# A nanobody against a peptide chain release factor domain

A helical glutamate, hydrogen-bonded to both backbone and side-chain atoms of the starting nanobody, is the landmark of this site. The target is a bacterial peptide chain release factor domain-containing protein. All structures and binding effects here come from computation, and only experiments could confirm them.

Target sequence: MLDKLQTIEKRYTQLQEQSIDPATMADMTKYIAINKELSGLKEVYDLAVAYRKCRGQIDEAKEIINNESDKDMVEMAEEELSTAEEELPDLEQKIKIALLPKDPNDDKDIYLEIRPAAGGDEA

Starting nanobody: QVQLVESGGALVQPGGSLRLSCAASGFTVSTRAMRWYRQAPGKEREWVAGMLGTTGKTSYEDSVKGRFTISRDDARNTVYLQMNSLKPEDTAVYYCNVRFGGDYWGQGTQVTVSS

The predicted pose of the binder on its target:
Amino acid sequence: MLDKLQTIEKRYTQLQEQSIDPATMADMTKYIAINKELSGLKEVYDLAVAYRKCRGQIDEAKEIINNESDKDMVEMAEEELSTAEEELPDLEQKIKIALLPKDPNDDKDIYLEIRPAAGGDEA
Amino acid sequence: QVQLVESGGALVQPGGSLRLSCAASGFTVSTRAMRWYRQAPGKEREWVAGMLGTTGKTSYEDSVKGRFTISRDDARNTVYLQMNSLKPEDTAVYYCNVRFGGDYWGQGTQVTVSS
């Protein structure tokens, strides 16, 4: 999951950079293709960014708590840890759903098309 | 190399204001918890304020709440401590701090609050 999210973040960022390149903006075919891919990646990209932020909050808070920082820093870190740990399961679930195949019936439709179109299988 | 350079310390009258700066290099201030400490003559160094890197959430020692504000400018990679309503007991050398397994300190900047 983490490797796939990182790949999506990198791809989305690359496409954003390309979309503002003057050469791309002058090429309607390229511009349309880039924006279609951006739109298709948007949901997963937003979730990936939120996940990385939430994981970073957890890691930072644990570092502070574990290193016996000043009590006010530890208190702040404990509050942030609680908040981030409450959010993390919801983010993970949303990511799993967003990474599922978008059309679970495609395999069924393909199978049905092959059967009727092939006709000769019944020979 | 991680480096922290404090500035802005001065002599001010009670009730005055100062803004301290902590210019950071060797890391990005928005990725690490940043802290201000102070050390008065003959006393231990004490925590004053802190800011988490990831969220920017802040916390303050009780005696400075409502008077001091920690902030940062990510474009300048700099952390600030705005100090208002200064009192003689705020007289100290002020240090900023970041941790990477161990502590990194600046050289400190002297704040003196006196009539």

Numbering runs sequentially along each chain and follows no antibody scheme. The glutamate is target Glu60, on an acidic surface that also displays Met73 and Met76. Each variant is built on and compared with the baseline, the best design up to that point.

## 1. Positions 32, 54 and 59

Problem: What happens when the nanobody changes Arg32 to Pro in CDR1, with Thr54 to Gly and Ser59 to Phe in CDR2?

Solution: The combination is predicted to be severely damaging, leaving no reliable binding pose. In the baseline, Arg32 forms a salt bridge with target Glu63, Thr54 hydrogen-bonds to Glu60, and Ser59 rests against Met76. Losing the charge and the threonine hydroxyl, or adding a bulky ring, could each contribute.

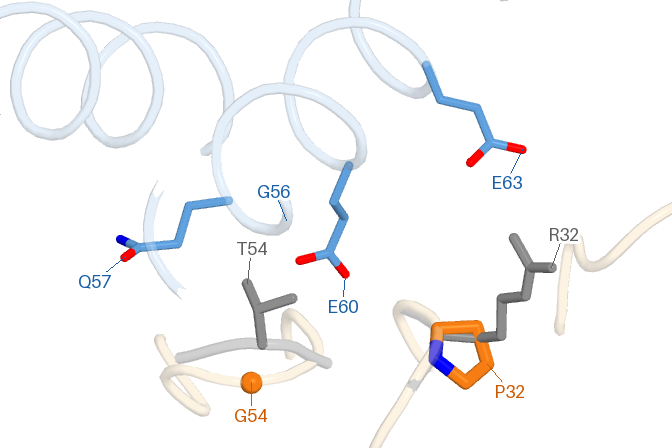
Thr54 to Gly and Arg32 to Pro, overlaid on the baseline pose by target Gly56, Gln57, Glu60 and Glu63, with old side chains gray, new ones orange and target residues blue. Each close-up shows one of several predicted models, with close polar atoms joined by dashes; the text counts only contacts that most of the models share.

## 2. Position 50

Problem: How does Gly50 to Val in the nanobody's CDR2 fare?

Solution: It is predicted to weaken binding greatly. Gly50 only grazes target Met73 and Met76, and with valine the complex cannot be placed with confidence. Although valine suits methionines chemically, its branched side chain probably needs more room than exists here.

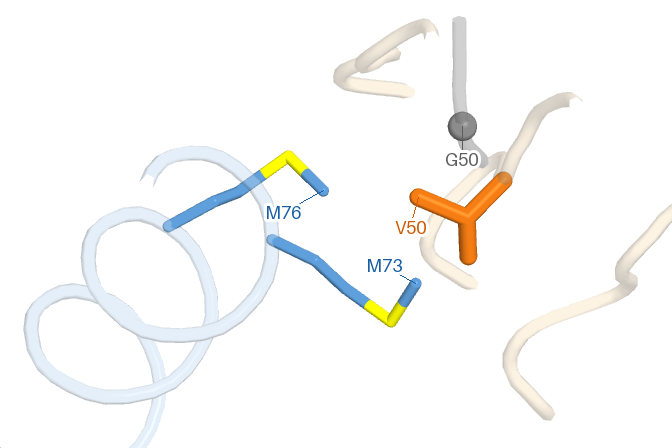
Gly50 to Val beside target Met73 and Met76.

## 3. Position 99

Problem: What follows from Arg99 to Ser in the nanobody's CDR3?

Solution: The replacement is predicted to be tolerated, with no real gain. Arginine's hydrogen bond to target Ser69 disappears, and serine merely brushes Glu63. That bond seems to contribute little, and the baseline keeps arginine.

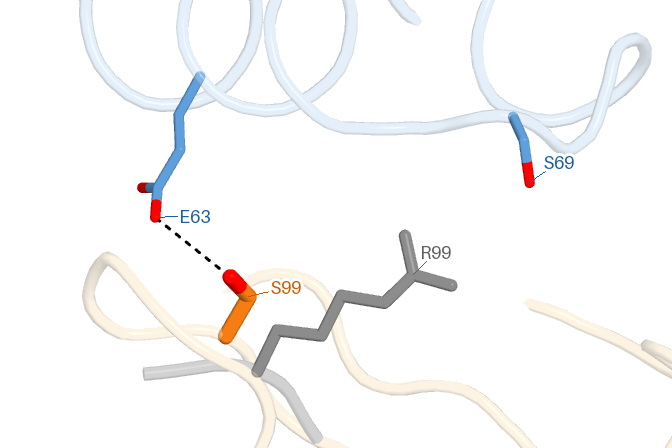
Arg99 to Ser with target Glu63 and Ser69.

## 4. Position 55

Problem: Does Thr55 to Asn in CDR2 alter the interaction?

Solution: The modelled interaction stays about level. Asparagine preserves the hydrogen bond to target Glu80 but gives up threonine's contact with Gln57, while nanobody Arg99 gains a hydrogen bond to the backbone of target Asn67. Either polar side chain can apparently serve Glu80. Threonine stays.

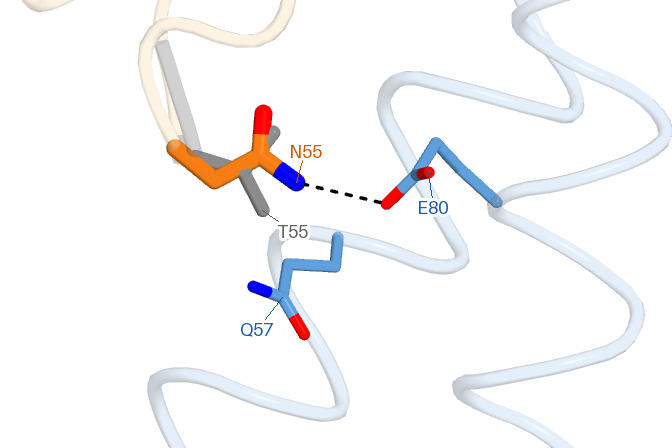
Thr55 to Asn with target Gln57 and Glu80.

## 5. Positions 32, 50 and 52

Problem: What is the joint effect of Arg32 to Tyr, Gly50 to Tyr and Leu52 to His in the nanobody?

Solution: The modelled interaction gets much weaker, and no dependable pose emerges. The variant removes the charge that pairs with target Glu63, puts a large ring by the methionines, and replaces a leucine nestled against Glu60, Met76 and Glu80. Crowding at position 50 is plausible, but no replacement is isolated.

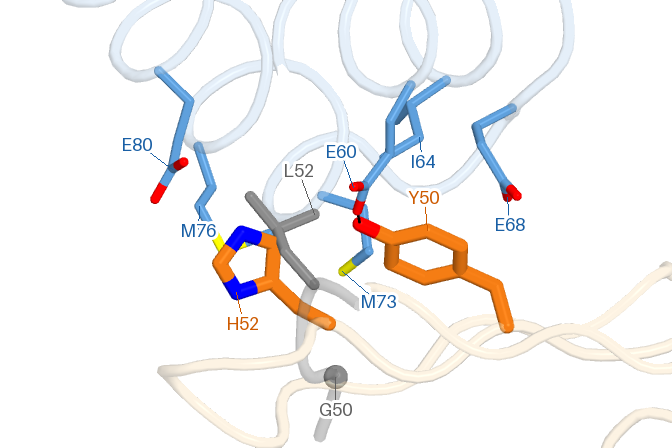
Leu52 to His and Gly50 to Tyr among target Glu60, Ile64, Glu68, Met73, Met76 and Glu80.

## 6. Position 50

Problem: How does the nanobody respond to Gly50 to Ile?

Solution: This replacement is predicted to be highly damaging. Glycine's light touch on target Met73 and Met76 gives way to an uncertain pose. Isoleucine is branched like valine and larger still, which supports the idea of a shallow space.

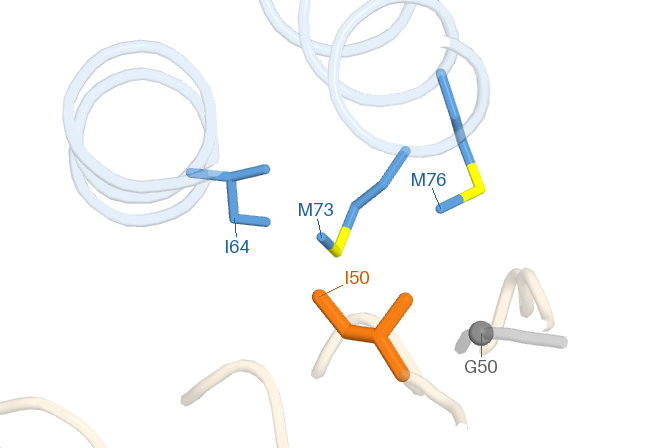
Gly50 to Ile near target Ile64, Met73 and Met76.

## 7. Positions 33, 55 and 59

Problem: What comes of combining Ala33 to Leu in CDR1 with Thr55 to His and Ser59 to Phe in CDR2?

Solution: Together they are predicted to weaken binding sharply, with no credible pose remaining. In the baseline, Ala33 bonds through its backbone to target Glu60, Thr55 bonds to Glu80, and Ser59 meets Met76. Each replacement adds bulk at a close contact, so any could be responsible.

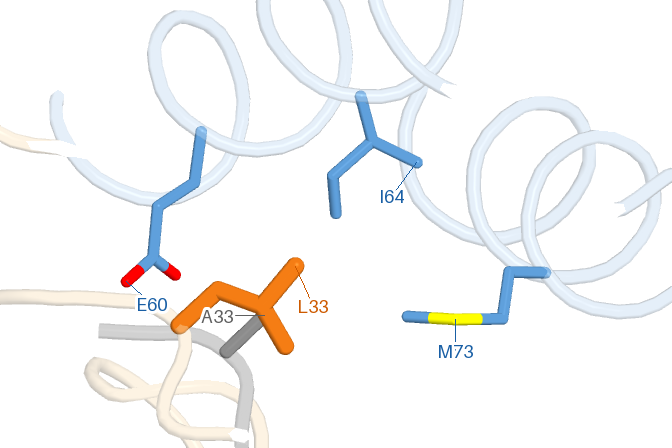
Ala33 to Leu near target Glu60, Ile64 and Met73.

## 8. Position 50

Problem: What does Gly50 to Ser do in CDR2?

Solution: The modelled interaction gets far weaker, and the nanobody has no settled placement. Serine is small, so bulk alone is an unlikely explanation. Where glycine skims target Met73 and Met76, a hydroxyl may be buried without a hydrogen-bond partner.

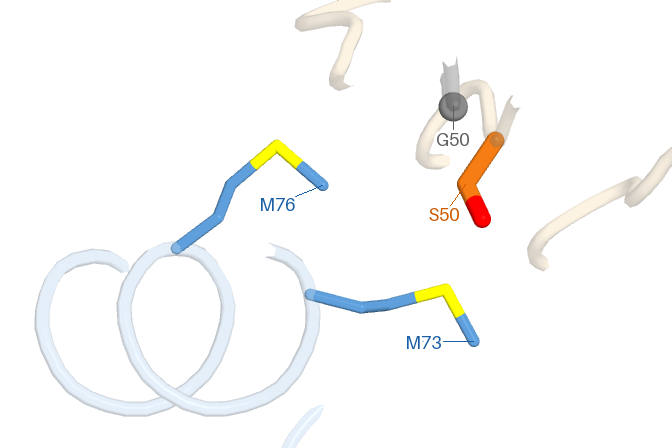
Gly50 to Ser beside target Met73 and Met76.

## 9. Position 52

Problem: How does Leu52 to Ile in CDR2 compare with the baseline?

Solution: It is predicted to be tolerated, without improvement. Isoleucine still lies against target Met76 and Glu80 but loses Glu60. Elsewhere, nanobody Ala33 meets target Ile64, and Arg99 bonds to the backbone of target Asn67. Similar size and hydrophobicity probably make the isomers interchangeable. Leucine is retained.

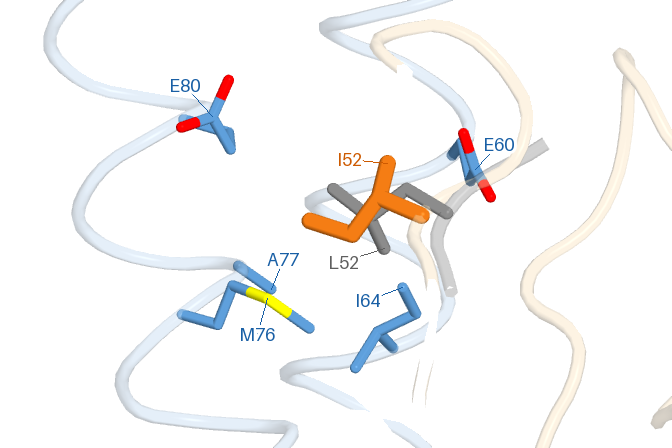
Leu52 to Ile among target Glu60, Ile64, Met76, Ala77 and Glu80.

## 10. Position 52

Problem: What is expected from Leu52 to Thr in the nanobody?

Solution: A large weakening of binding is predicted, with no trustworthy pose. Leucine covers target Met76 and reaches Glu60 and Glu80, whose side chains have nonpolar stems. Threonine shares isoleucine's branching but is shorter and polar, so it probably fills this space poorly.

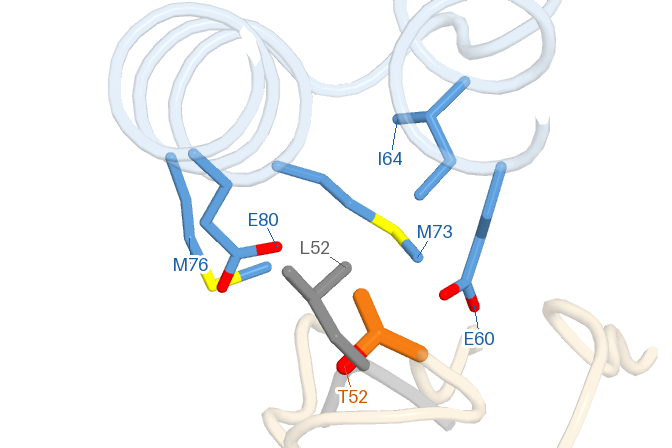
Leu52 to Thr among target Glu60, Ile64, Met73, Met76 and Glu80.

## 11. Position 53

Problem: What effect does Gly53 to Ala have in CDR2?

Solution: It is predicted to be advantageous and enters the baseline. The backbone hydrogen bond from this position to target Glu60 persists. Nanobody Ala33 loses its own backbone bond to Glu60, while Arg99 gains contact with target Glu68. These contacts do not clearly explain the gain; alanine may steady the loop by limiting its flexibility.

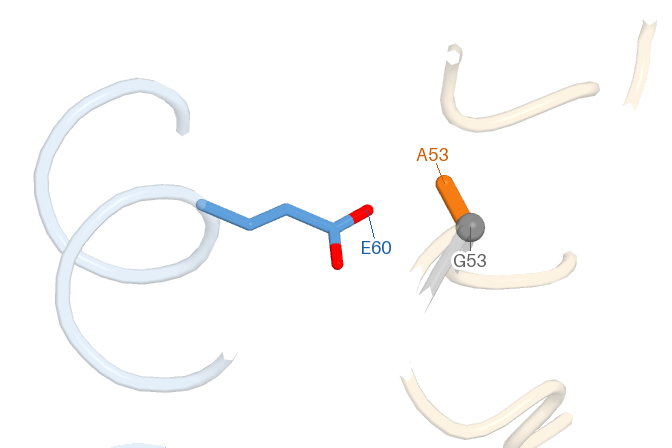
Gly53 to Ala beside target Glu60.

## 12. Position 99

Problem: With Ala53 in place, how does Arg99 to Tyr in CDR3 fare?

Solution: Predicted binding is essentially unchanged. Arginine leans on target Glu68, whereas tyrosine lies against Glu63 and Asn67. One set of contacts appears to substitute for the other, and the baseline keeps Arg99.

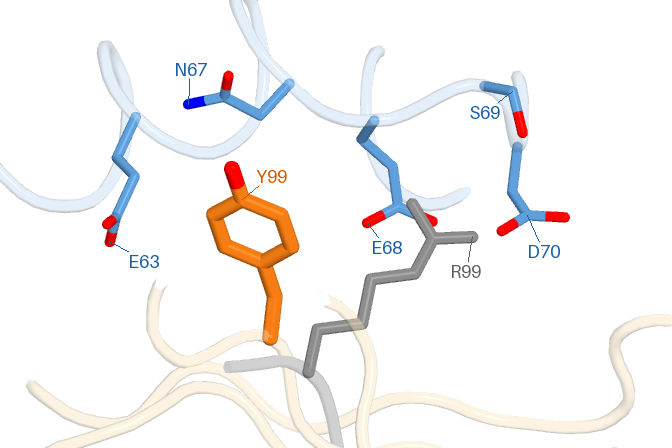
Arg99 to Tyr near target Glu63, Asn67, Glu68, Ser69 and Asp70.

## 13. Position 54

Problem: What happens with Thr54 to Ile in CDR2?

Solution: The modelled interaction gets stronger, and Ile54 is carried forward. Threonine contacts target Lys53, Gly56 and Gln57 and bonds to Glu60 through both hydroxyl and backbone. Isoleucine keeps the backbone bond and presses against Lys53, Gln57 and Glu60. Covering their nonpolar stems apparently outweighs the lost hydroxyl. Nearby, nanobody Thr55 settles against target Glu80, while nanobody Lys57 loses its contact and salt bridge with that glutamate.

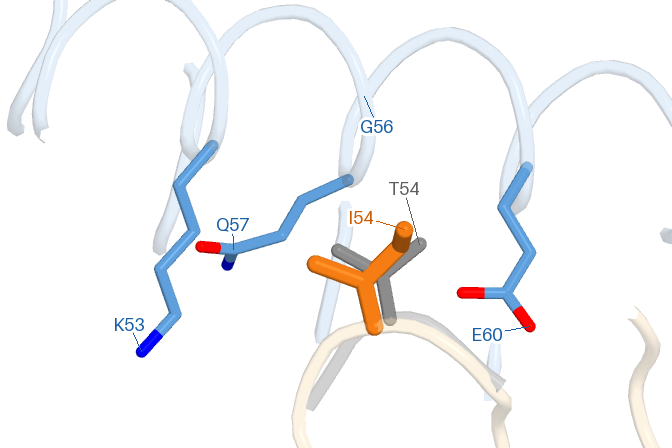
Thr54 to Ile with target Lys53, Gly56, Gln57 and Glu60.

## 14. Positions 52, 59 and 99

Problem: How do Leu52 to Arg and Ser59 to Val in CDR2 fare alongside Arg99 to His in CDR3?

Solution: The set is predicted to be very damaging, and the pose becomes unreliable. In the baseline, Leu52 and Ser59 both touch target Met76, while Arg99 engages Asn67 and Glu68. Burying a charge in leucine's place is a reasonable suspect, though the effects cannot be separated.

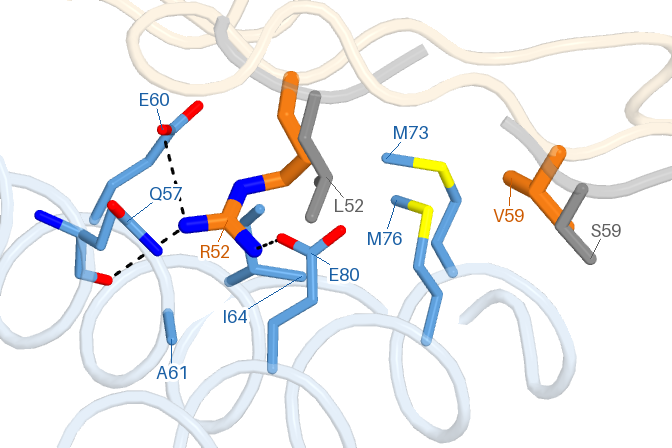
Leu52 to Arg and Ser59 to Val near target Gln57, Glu60, Ala61, Ile64, Met73, Met76 and Glu80.

## 15. Position 57

Problem: Does Lys57 to Arg in the nanobody's CDR2 make a difference?

Solution: It is predicted to be tolerated, with little net change. Lysine touches target Met76 and pairs with Glu79. Arginine keeps these, lies along Glu79 and Glu80, and restores the Glu80 salt bridge. The added contacts bring no clear benefit, perhaps because exposed charge pairs compete with water. Lysine stays in the baseline.

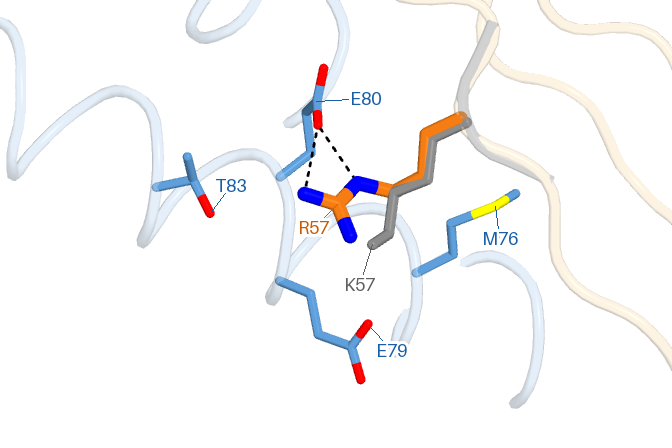
Lys57 to Arg with target Met76, Glu79, Glu80 and Thr83.

## 16. Positions 52, 54 and 57

Problem: What results from Leu52 to Arg, Ile54 to Leu and Lys57 to Arg together in CDR2?

Solution: The modelled interaction gets drastically weaker, with no convincing pose. Arg57 alone is neutral, so suspicion falls on the loss of Leu52 from target Met76, or of Ile54's fit against Lys53, Gln57 and Glu60. Arg52 also appears in variant 14, but is never tested alone.

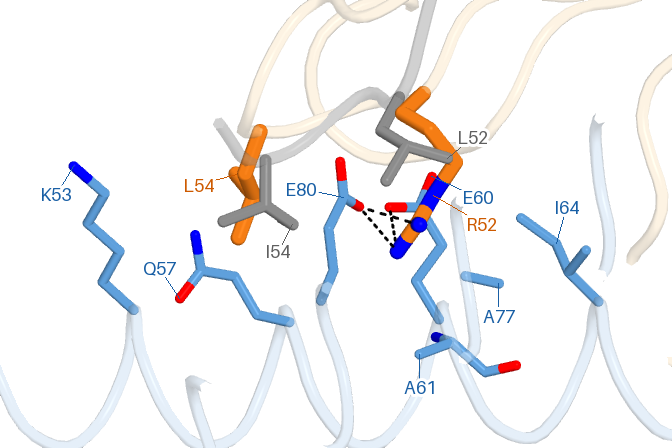
Leu52 to Arg and Ile54 to Leu near target Lys53, Gln57, Glu60, Ala61, Ile64, Ala77 and Glu80.

## 17. Position 100

Problem: What does Phe100 to Ile in CDR3 change?

Solution: The predicted effect on binding is negligible. Neither side chain makes lasting contact with the target, which probably explains the indifference. Nanobody Trp47 loses touch with target Asp70, and Ile54 no longer presses on target Glu60, at no evident cost. Phenylalanine remains.

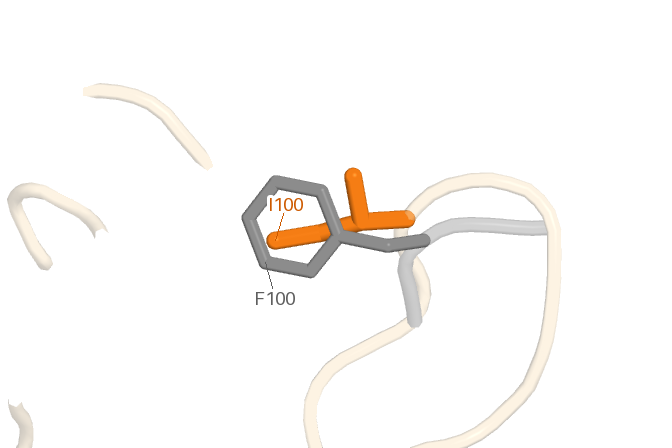
Phe100 to Ile, with no target residue near enough to draw.

## 18. Positions 50, 55 and 57

Problem: What is the outcome of Gly50 to Ala, Thr55 to Ser and Lys57 to Arg together in CDR2?

Solution: The combination is predicted to strengthen binding, and all three replacements join the baseline. Ala50 sits against target Met73 and Met76, which glycine only grazes. Ser55 keeps the Gln57 contact and Glu80 hydrogen bond, though it fits less closely against Glu80. Arg57 adds a Glu80 salt bridge to the Glu79 pairing and a hydrogen bond to Thr83. As in variant 17, the close contacts of Trp47 with target Asp70 and Ile54 with target Glu60 lapse.

A methyl group may suit a space that rejects valine, isoleucine and serine. Still, Arg57 alone is neutral and the other replacements are never isolated, so the credit belongs to the set.

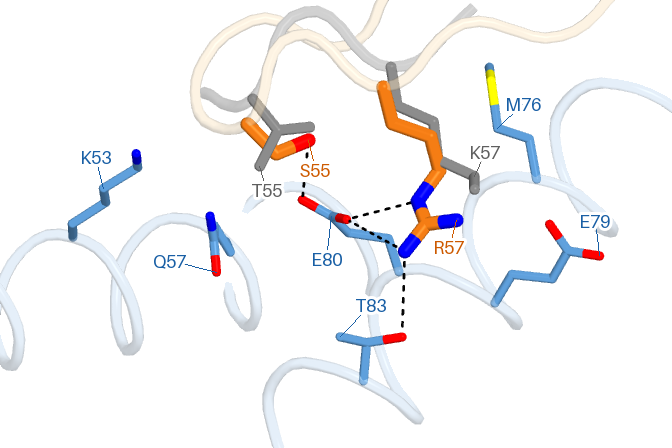
Lys57 to Arg and Thr55 to Ser with target Lys53, Gln57, Met76, Glu79, Glu80 and Thr83.

## 19. Position 99

Problem: On this baseline, what does Arg99 to Leu in CDR3 do?

Solution: It is predicted to weaken binding, so arginine stays. Arg99 now both touches target Glu68 and forms a salt bridge with it; leucine keeps only the touch. The lost charge pair is the likely cost. Serine and tyrosine are tolerated on earlier baselines, where this bridge is absent.

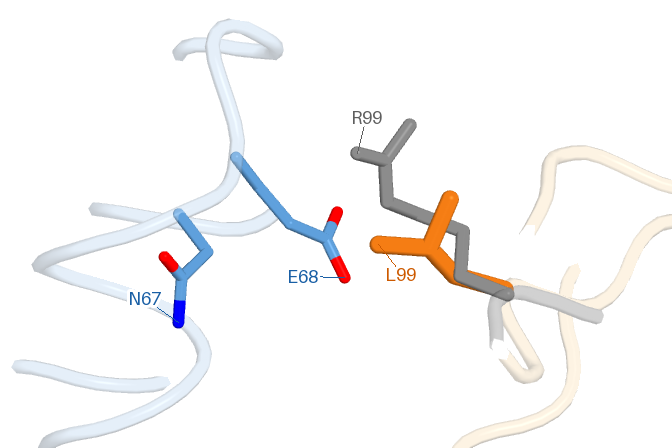
Arg99 to Leu with target Asn67 and Glu68.

## What the target asks of a binder

The best design is variant 18, which carries Ala50, Ala53, Ile54, Ser55 and Arg57. It has a confidently modelled interface and is predicted to bind much better than the starting nanobody.

Final nanobody: QVQLVESGGALVQPGGSLRLSCAASGFTVSTRAMRWYRQAPGKEREWVAAMLAISGRTSYEDSVKGRFTISRDDARNTVYLQMNSLKPEDTAVYYCNVRFGGDYWGQGTQVTVSS

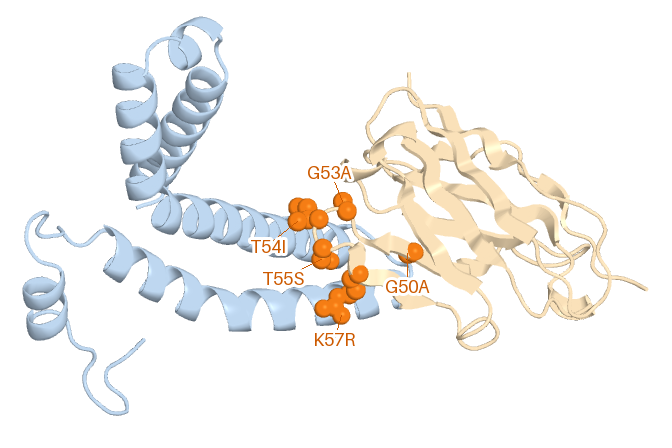
The final complex, with the target pale blue, the nanobody pale orange and the side chains that differ from the start as orange spheres.

The predictions favor a close-fitting CDR2. Over the target's methionines, position 50 suits glycine or alanine, and position 52 needs a sizeable hydrophobic side chain such as leucine or isoleucine. Ala53 and Ile54 hold target Glu60 through their backbones, with isoleucine also covering the neighboring helix surface. Position 55 suits a compact hydrogen-bond donor for target Glu80.

Positive charges meet the surrounding acids: nanobody Arg32 pairs with target Glu63, Arg35 and Arg99 with Glu68, and Arg57 with Glu79 and Glu80, although lysine alone does about as well at 57. Framework Tyr37 bonds to target Asp70, and Trp47 rests on Asp72 and Met73; neither is varied.

The predictions argue against branched or hydroxyl-bearing side chains at 50, threonine at 52, and leucine at 99 once the Glu68 salt bridge has formed. Arginine or histidine at 52, removal of Arg32, and added bulk at 33 or 59 also warrant caution, though that evidence comes only from combined replacements.